Mutations at the interface of an antibody Fv designed against ribosomal protein bL21

The site on bL21, a protein of the bacterial large ribosomal subunit, poses a mixed chemical problem. Its strands and loops place exposed aromatic rings among lysine, arginine and acidic side chains, so a binder must cover nonpolar surface without stranding charges away from water. All structures and binding effects described here are computed, not measured, and may be mistaken.

Target: MYAICNLKGHQVKVRPDETIKVQYRGDTKPGDIIVLDDILLLHNGKELKIGKPTVSAKVHAKVVEHGRDPKVIVFRKKKRTEYKKHKGHKQWFTLLHIEKIEAN

Starting Fv: VH: EVQLVESGGDLVKPGGSLKLSCAASGFDFSDYAMSWVRQTPDKRLEWVATIRVYESRTYYPDSVKGRFTISRDNAKNTLYLQMSSLKSEDSAMYYCARIEFELGLAFDYWGQGTLVTVSA VL: DIVMTQSPSSLTVTAGEKVTMSCTSSQSLYDEELNQNFLTWYQQKPGQPPKVLIYWADNRASGVPDRFTGSGSGTDFTLTISSVQAEDLAVYYCQNFLDDTYTFGGGTKLELK

Co-folded model of the target and the binder:
Amino acid sequence: MYAICNLKGHQVKVRPDETIKVQYRGDTKPGDIIVLDDILLLHNGKELKIGKPTVSAKVHAKVVEHGRDPKVIVFRKKKRTEYKKHKGHKQWFTLLHIEKIEAN
Amino acid sequence: EVQLVESGGDLVKPGGSLKLSCAASGFDFSDYAMSWVRQTPDKRLEWVATIRVYESRTYYPDSVKGRFTISRDNAKNTLYLQMSSLKSEDSAMYYCARIEFELGLAFDYWGQGTLVTVSA
Amino acid sequence: DIVMTQSPSSLTVTAGEKVTMSCTSSQSLYDEELNQNFLTWYQQKPGQPPKVLIYWADNRASGVPDRFTGSGSGTDFTLTISSVQAEDLAVYYCQNFLDDTYTFGGGTKLELK
Repeated sequence: MYAICNLKGHQVKVRPDETIKVQYRGDTKPGDIIVLDDILLLHNGKELKIGKPTVSAKVHAKVVEHGRDPKVIVFRKKKRTEYKKHKGHKQWFTLLHIEKIEAN
Repeated sequence: EVQLVESGGDLVKPGGSLKLSCAASGFDFSDYAMSWVRQTPDKRLEWVATIRVYESRTYYPDSVKGRFTISRDNAKNTLYLQMSSLKSEDSAMYYCARIEFELGLAFDYWGQGTLVTVSA
Repeated sequence: DIVMTQSPSSLTVTAGEKVTMSCTSSQSLYDEELNQNFLTWYQQKPGQPPKVLIYWADNRASGVPDRFTGSGSGTDFTLTISSVQAEDLAVYYCQNFLDDTYTFGGGTKLELK
């Protein structure tokens, strides 16, 4: 069983008991249970349900940890002098444990 | 009630090895990043190692990198510190500590410590 | 390497006095995304492990009396005890978090006359 969730314009595949990394959710704390209900696609093991635009399903996730990725160095192919001035960009993330996928 | 109980501190010779353990209870151990912090005889505090939840990533200061390895067994609620190539400057009280993001990634719970002495 | 400097190294005061101690970082501890400073104050009483006193530079941990106040931002931080009590005899440490590493200050020892 798996689902495809839309999380602020990013599509994320999730399975029960899986841990995923998403964009920082500053309104949450470790231990919170959140519900993802913007479900684009659900495979229940037998059939595939495709949203029009969404499937009637809910993903229950536990917030495990907030963390930060290492600096991301964005290399852009423009004028040569601009390459040499790029800087790292640090971003916070939220770690979610998928507790269950509820189909309805 | 959160409890952290360290064990495995001993007297060892320079160049020796030692493995410390920390038994955790009273919280969901697998959900927390954990650290070892040591206090030297002059009362200075020094962070030694961190293990995160995310991909079990580990972090060390240069003073112990390559000599110390932090690990965890979530099934046993136990944190470990494997120490090798021990030096006299590694002599300290070793604390197990829990990291809490909501407290600014501070060490919100500490054990009572286990004493490591490195002496010829 | 980041440097954390605490001053003074020790203080001897009379009960009821106001005390101020400082912690200075060689690099800014401010995180723009979180709008917080990664500065923690610990209190360590004799024979005990440290305990969190102040987190995010200016937030009291649970159970910490109102006489303890953290302040500052960026590189300069202050811990103030408005009226020292006998039970406040301890060593106070500041600690940062930067680039996935932790650094402690050298400590400020508080004693009563």

The prefixes H: and L: mark the binder's heavy and light chains, and unprefixed residues belong to the target. Numbering is sequential along each chain and follows no antibody scheme. Each mutant is made from, and compared with, the best design so far, called the reference.

The first mutant combines H:D31K, H:A33H, L:D31W and L:F38L, and the predicted verdict is strongly destabilizing for binding. In the reference, H:Asp31 pairs with Lys62, H:Ala33 grazes Glu65, L:Asp31 pairs with Arg68 and hydrogen-bonds to Trp92, and L:Phe38 lies against Trp92. The mutant has no reliable pose, but removing two acidic partners of basic residues is a plausible cost.

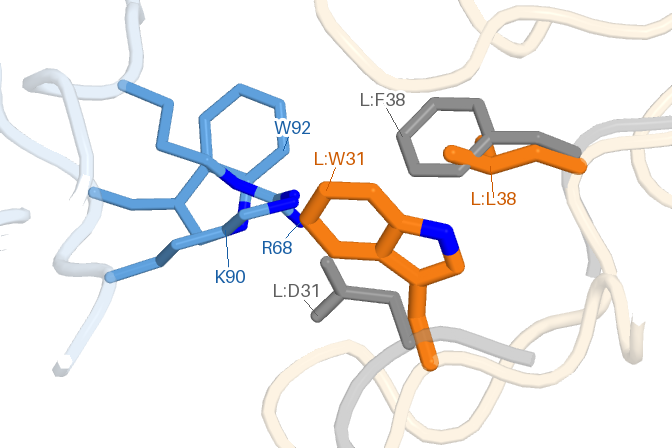
L:D31W and L:F38L overlaid on the reference pose, with old side chains gray, new ones orange, and target Arg68, Lys90 and Trp92 blue. The close-ups each come from a single predicted structure, whose polar contacts are dashed; the discussion ignores those that don't recur across predictions.

On this prediction, H:D31N, H:F101H, L:E33Q and L:D99Y would make binding stronger. H:Asn31 trades the Lys62 salt bridge for a hydrogen bond and touches Pro30. In CDR-H3, H:His101 hydrogen-bonds to Tyr24, where phenylalanine only packed. L:Gln33 adds contact with Gln91, and L:Tyr99 gives up the Lys90 salt bridge to rest on Lys71. H:Asp28 also loses its pairing with Lys62. New packing and hydrogen bonds may outweigh the lost ion pairs, and all four mutations are carried forward.

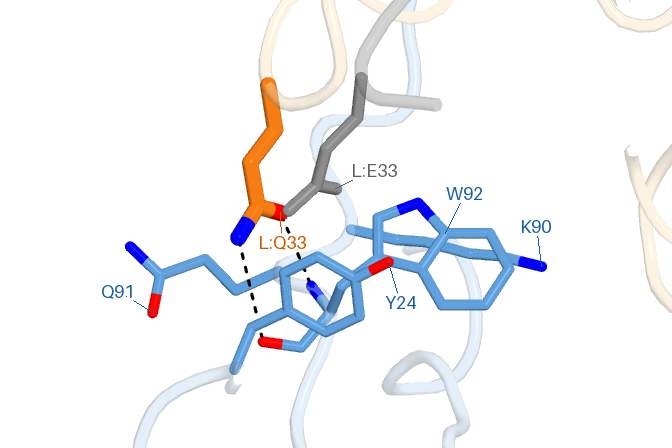
L:E33Q with target Tyr24, Lys90, Gln91 and Trp92.

As for H:R52K, H:V53I and L:L34Y, the binder is expected to end up binding far worse. In the reference CDR-H2, H:Arg52 pairs with Glu65 and hydrogen-bonds to the His66 backbone, while H:Val53 holds Glu65 through its own backbone. In CDR-L1, L:Leu34 contacts Tyr24 and Trp92. Tyrosine might crowd those rings, but without a dependable pose the cause stays open.

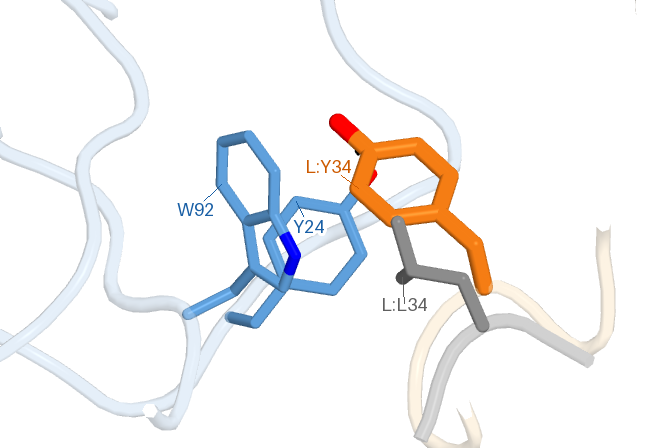
L:L34Y with target Tyr24 and Trp92.

For H:N31D, H:L105Q and L:D31E, the computed binding verdict is much worsened, and the binder cannot be placed with confidence. H:N31D restores the starting residue near Pro30 and Lys62. H:L105Q puts an amide where leucine met Trp92, and L:D31E lengthens the partner of Arg68. Either added polarity or a displaced carboxylate could be responsible.

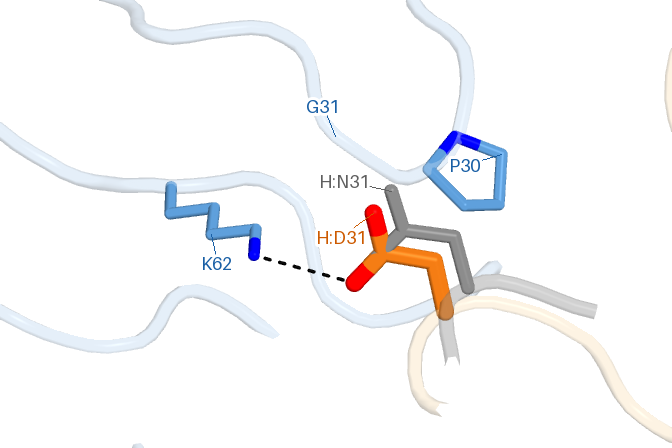
H:N31D with target Pro30, Gly31 and Lys62.

With H:R52G, H:V53L, H:Y54H and L:Y99R, the modelled interface is likely far worse than that of the reference. Glycine removes a side chain that engaged Glu65, and histidine replaces the ring covering Thr19, Val64 and Leu95. L:Arg99 brings positive charge to a position that touched Lys71. No clear pose emerges to distinguish these possible costs.

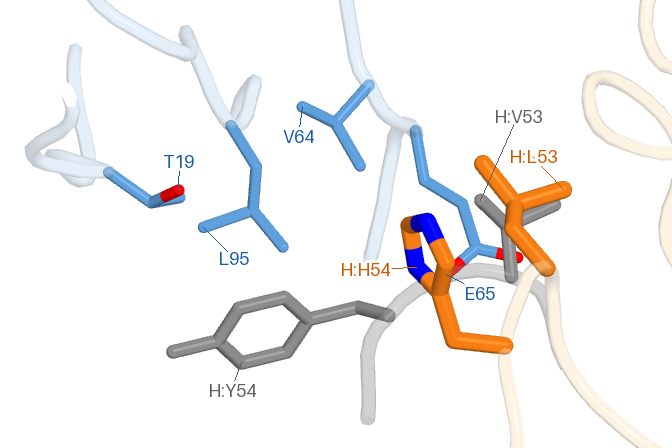
H:V53L and H:Y54H overlaid on the reference pose, with target Thr19, Val64, Glu65 and Leu95.

The combination of H:L105R, L:F38Y, L:F97L and L:Y99L is worth a look, because it is predicted to impair binding severely. In the reference, H:Leu105 and L:Phe38 press against Trp92, L:Phe97 brushes it, and L:Tyr99 meets Lys71. The mutant's placement is uncertain, but a charge and an extra hydroxyl may suit the indole's surroundings poorly.

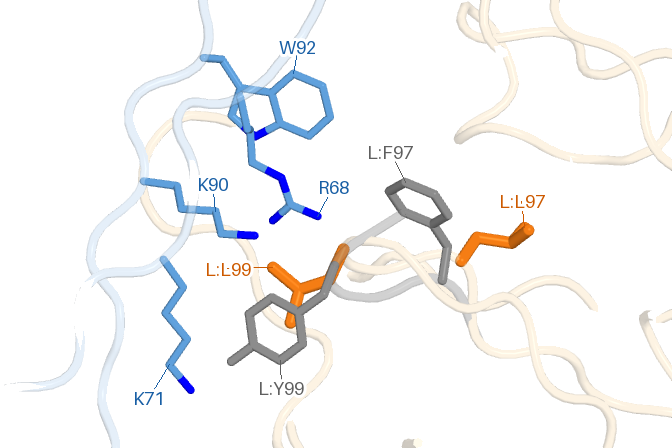
L:Y99L and L:F97L overlaid on the reference pose, with target Arg68, Lys71, Lys90 and Trp92.

The next mutant carries H:Y54F, H:H101Y and L:Y99D, and the predicted verdict is roughly neutral for binding. H:Phe54 keeps the tyrosine's contacts, suggesting that the hydroxyl is dispensable. H:Tyr101 retains His66 but loses Tyr24 and Trp92, while L:Asp99 recovers the Lys90 salt bridge. Gains and losses may cancel, and the reference is unchanged.

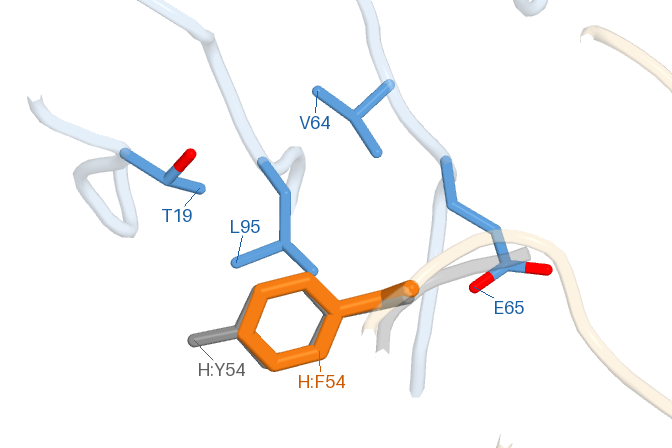
H:Y54F with target Thr19, Val64, Glu65 and Leu95.

By this prediction, H:V53G and L:Y99T would make binding much weaker, leaving no trustworthy pose. Both shrink side chains that rested on the target, at Glu65 and Lys71 respectively. Glycine may also loosen the stretch of CDR-H2 backbone that hydrogen-bonds to Glu65.

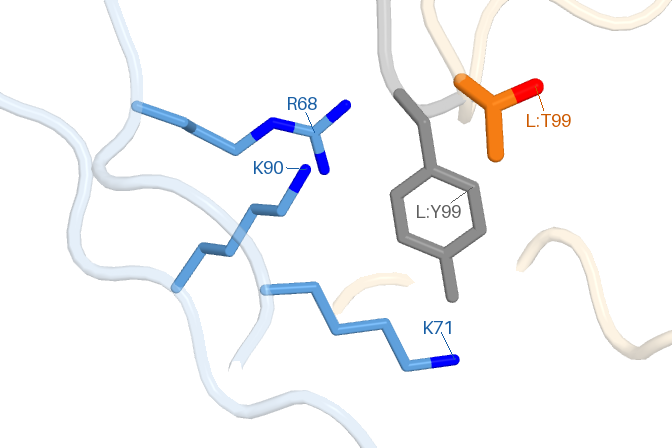
L:Y99T overlaid on the reference pose, with target Arg68, Lys71 and Lys90.

As for H:L105F and L:Q33E, the modelled binder ends up binding better. H:Phe105 offers Trp92 an aromatic ring in place of leucine. The restored L:Glu33 lies against Lys90 and Trp92 and hydrogen-bonds to the backbone of Gln91 as well as Trp92, a role that suits a carboxylate. Meanwhile H:His101 leaves Tyr24 and Trp92 and hydrogen-bonds to His66 and the backbones of Gly26 and Thr28. Neither mutation can be credited alone, and both enter the reference.

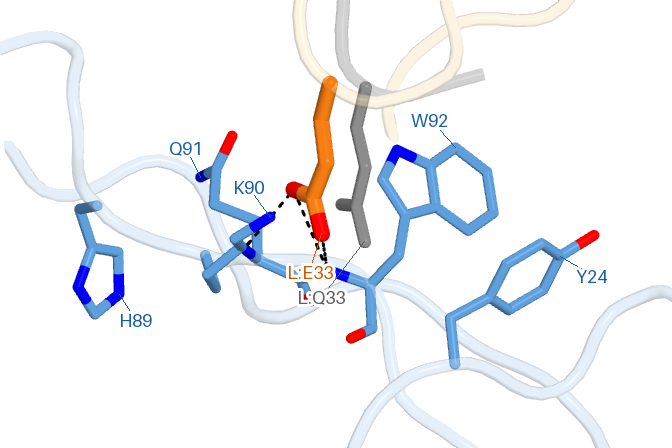
L:Q33E with target Tyr24, His89, Lys90, Gln91 and Trp92.

For H:R52W and L:Y99D, the computed binding verdict is worsened. H:Trp52 still touches Glu65 but loses the salt bridge and the bond to the His66 backbone, although H:Arg57 now pairs with Glu65. L:Tyr99 lies along Arg68, Pro70 and Lys71 in this reference and hydrogen-bonds to Arg68, whereas L:Asp99 finds no lasting partner. Aspartate may cost more here than earlier because no Lys90 salt bridge compensates.

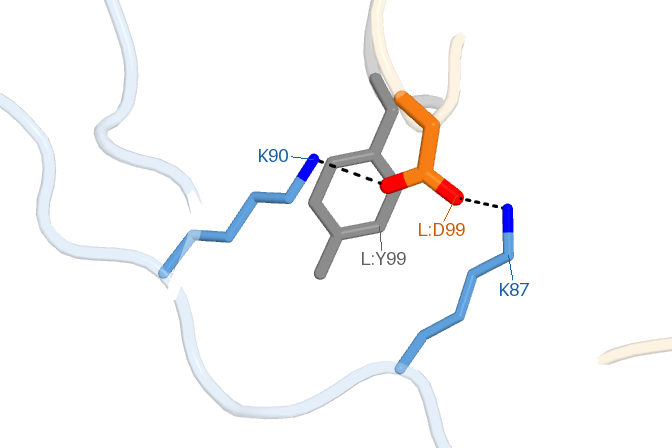
L:Y99D with target Lys87 and Lys90, the reference binder overlaid on the mutant pose.

With H:D28T, H:R52K and H:V53I, the modelled interface is likely better than that of the reference. H:Ile53 keeps its hold on Glu65 and reaches Pro30, and H:His101 gains contact with Lys29. H:Lys52 only packs against Glu65, so arginine's polar bonds appear dispensable, and H:Thr28, like the aspartate, makes no persistent contact. All three are kept. The same CDR-H2 pair fared badly alongside L:L34Y, which casts suspicion on that tyrosine, although the backgrounds differ.

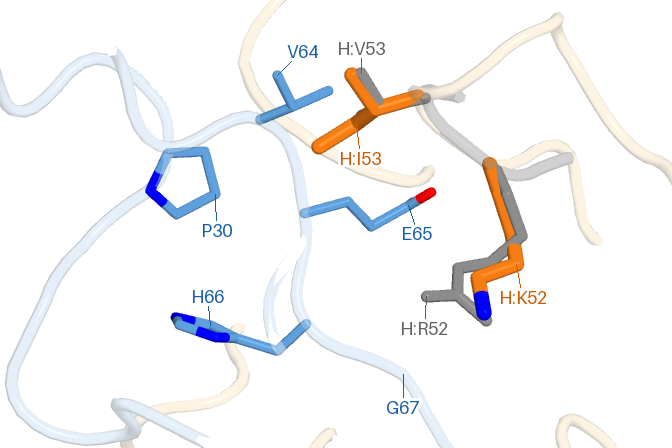
H:V53I and H:R52K with target Pro30, Val64, Glu65, His66 and Gly67.

The set H:F105A, L:D31G and L:E33D merits a look, because it is predicted to impair binding greatly. H:Ala105 no longer reaches Trp92, and L:Gly31 loses both the Arg68 salt bridge and the Trp92 contacts. L:Asp33 preserves the backbone hydrogen bonds but not the packing, and H:His101 loses Gly26, Thr28 and Lys29. Shortening three side chains probably leaves Trp92 poorly enclosed.

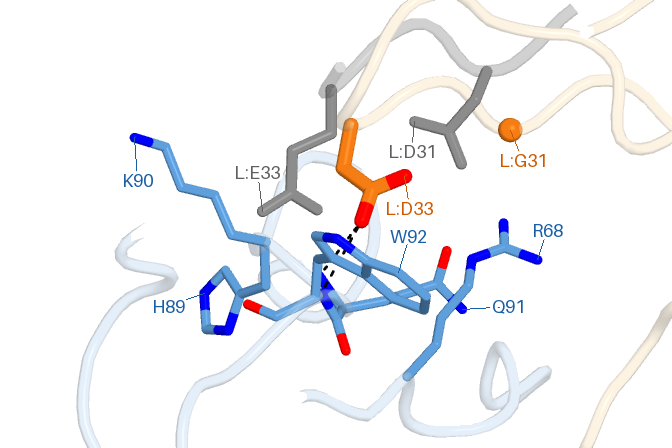
L:E33D and L:D31G with target Arg68, His89, Lys90, Gln91 and Trp92.

Another mutant combines H:I53M, H:Y54S, H:H101F and L:F38Y, and the predicted verdict is strongly destabilizing for binding. Its pose is unresolved. Serine is probably too small to cover Thr19, Val64 and Leu95, and phenylalanine cannot make histidine's side-chain hydrogen bonds. L:F38Y again adds a hydroxyl near Trp92, with unknown individual effect.

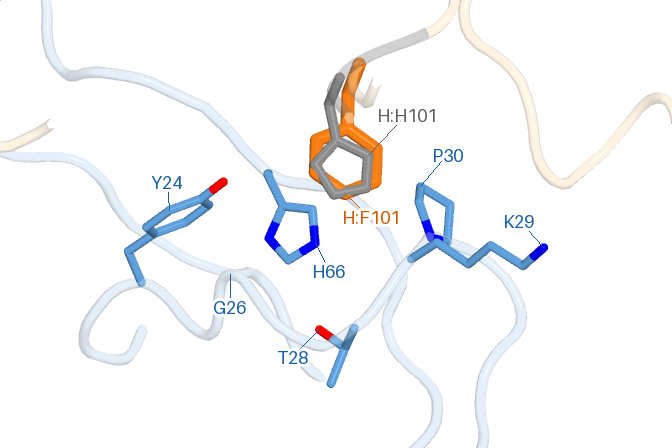
H:H101F with target Tyr24, Gly26, Thr28, Lys29, Pro30 and His66.

On this prediction, H:F105N, L:D31H and L:F97L would make binding far weaker. All three positions border Trp92 in the reference, L:Phe97 only marginally. No credible pose results, but losing a nonpolar ring and the negative charge facing Arg68 is a reasonable explanation.

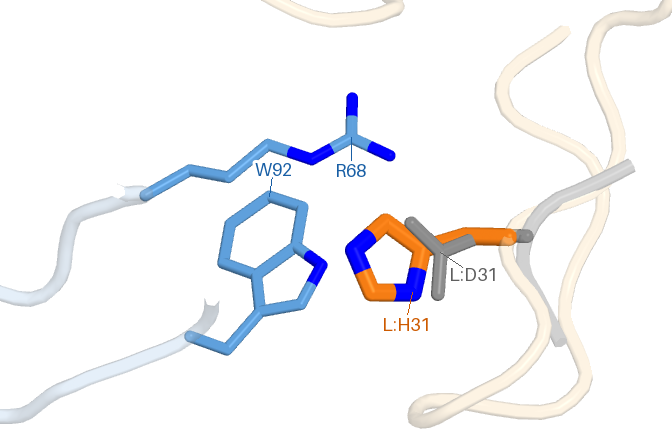
L:D31H overlaid on the reference pose, with target Arg68 and Trp92.

As for H:F105S, L:E33T, L:F38I and L:Y99N, the binder is expected to end up binding much worse. The mutations remove two rings and a glutamate from around Trp92, along with the ring spanning Arg68, Pro70 and Lys71. Lost packing is a likely cause, though the mutant's own contacts cannot be established.

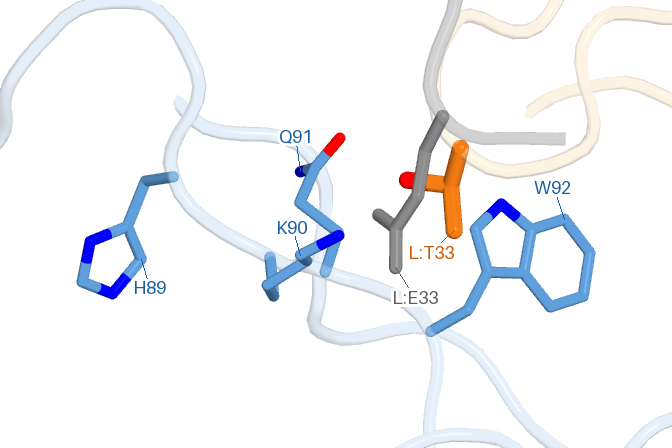
L:E33T overlaid on the reference pose, with target His89, Lys90, Gln91 and Trp92.

The best design overall carries H:D28T, H:D31N, H:R52K, H:V53I, H:F101H, H:L105F and L:D99Y. Its interface is modelled with confidence, and it is predicted to bind far better than the starting Fv.

Final Fv: VH: EVQLVESGGDLVKPGGSLKLSCAASGFTFSNYAMSWVRQTPDKRLEWVATIKIYESRTYYPDSVKGRFTISRDNAKNTLYLQMSSLKSEDSAMYYCARIEHELGFAFDYWGQGTLVTVSA VL: DIVMTQSPSSLTVTAGEKVTMSCTSSQSLYDEELNQNFLTWYQQKPGQPPKVLIYWADNRASGVPDRFTGSGSGTDFTLTISSVQAEDLAVYYCQNFLYDTYTFGGGTKLELK

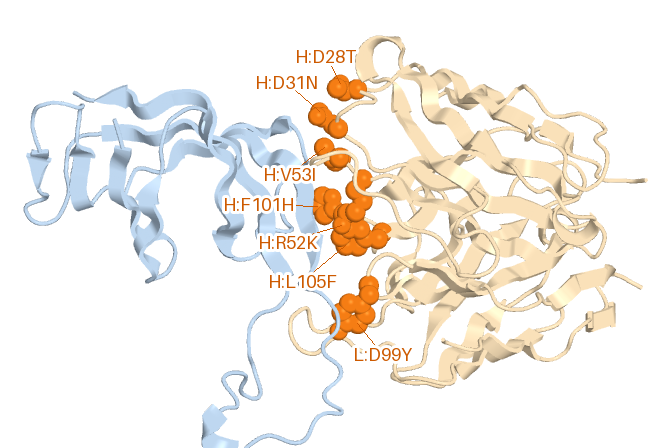
The final complex, with the target pale blue, the binder pale orange and side chains that differ from the start as orange spheres.

The predictions favor enclosing Trp92 with nonpolar side chains at H:Phe105, L:Leu34 and L:Phe38. Two acids flank them: L:Asp31 for Arg68 and Trp92, and L:Glu33 for the Gln91 and Trp92 backbone. Around Glu65, they favor backbone hydrogen bonds from H:Ile53 and H:Tyr54, with a branched aliphatic side chain at the former and a six-membered aromatic ring at the latter, while H:Arg57 supplies the salt bridge. H:His101 offers a hydrogen-bonding ring to the loop from Gly26 to Lys29, H:Glu102 pairs with Lys29, and L:Tyr99 covers Arg68, Pro70 and Lys71. Because the mutations come in groups, these individual preferences remain inferences. The predictions disfavor combinations that put small or polar residues at H:105, replace L:Asp31, L:Leu34 or L:Phe38, or strip bulk from H:53 and H:54.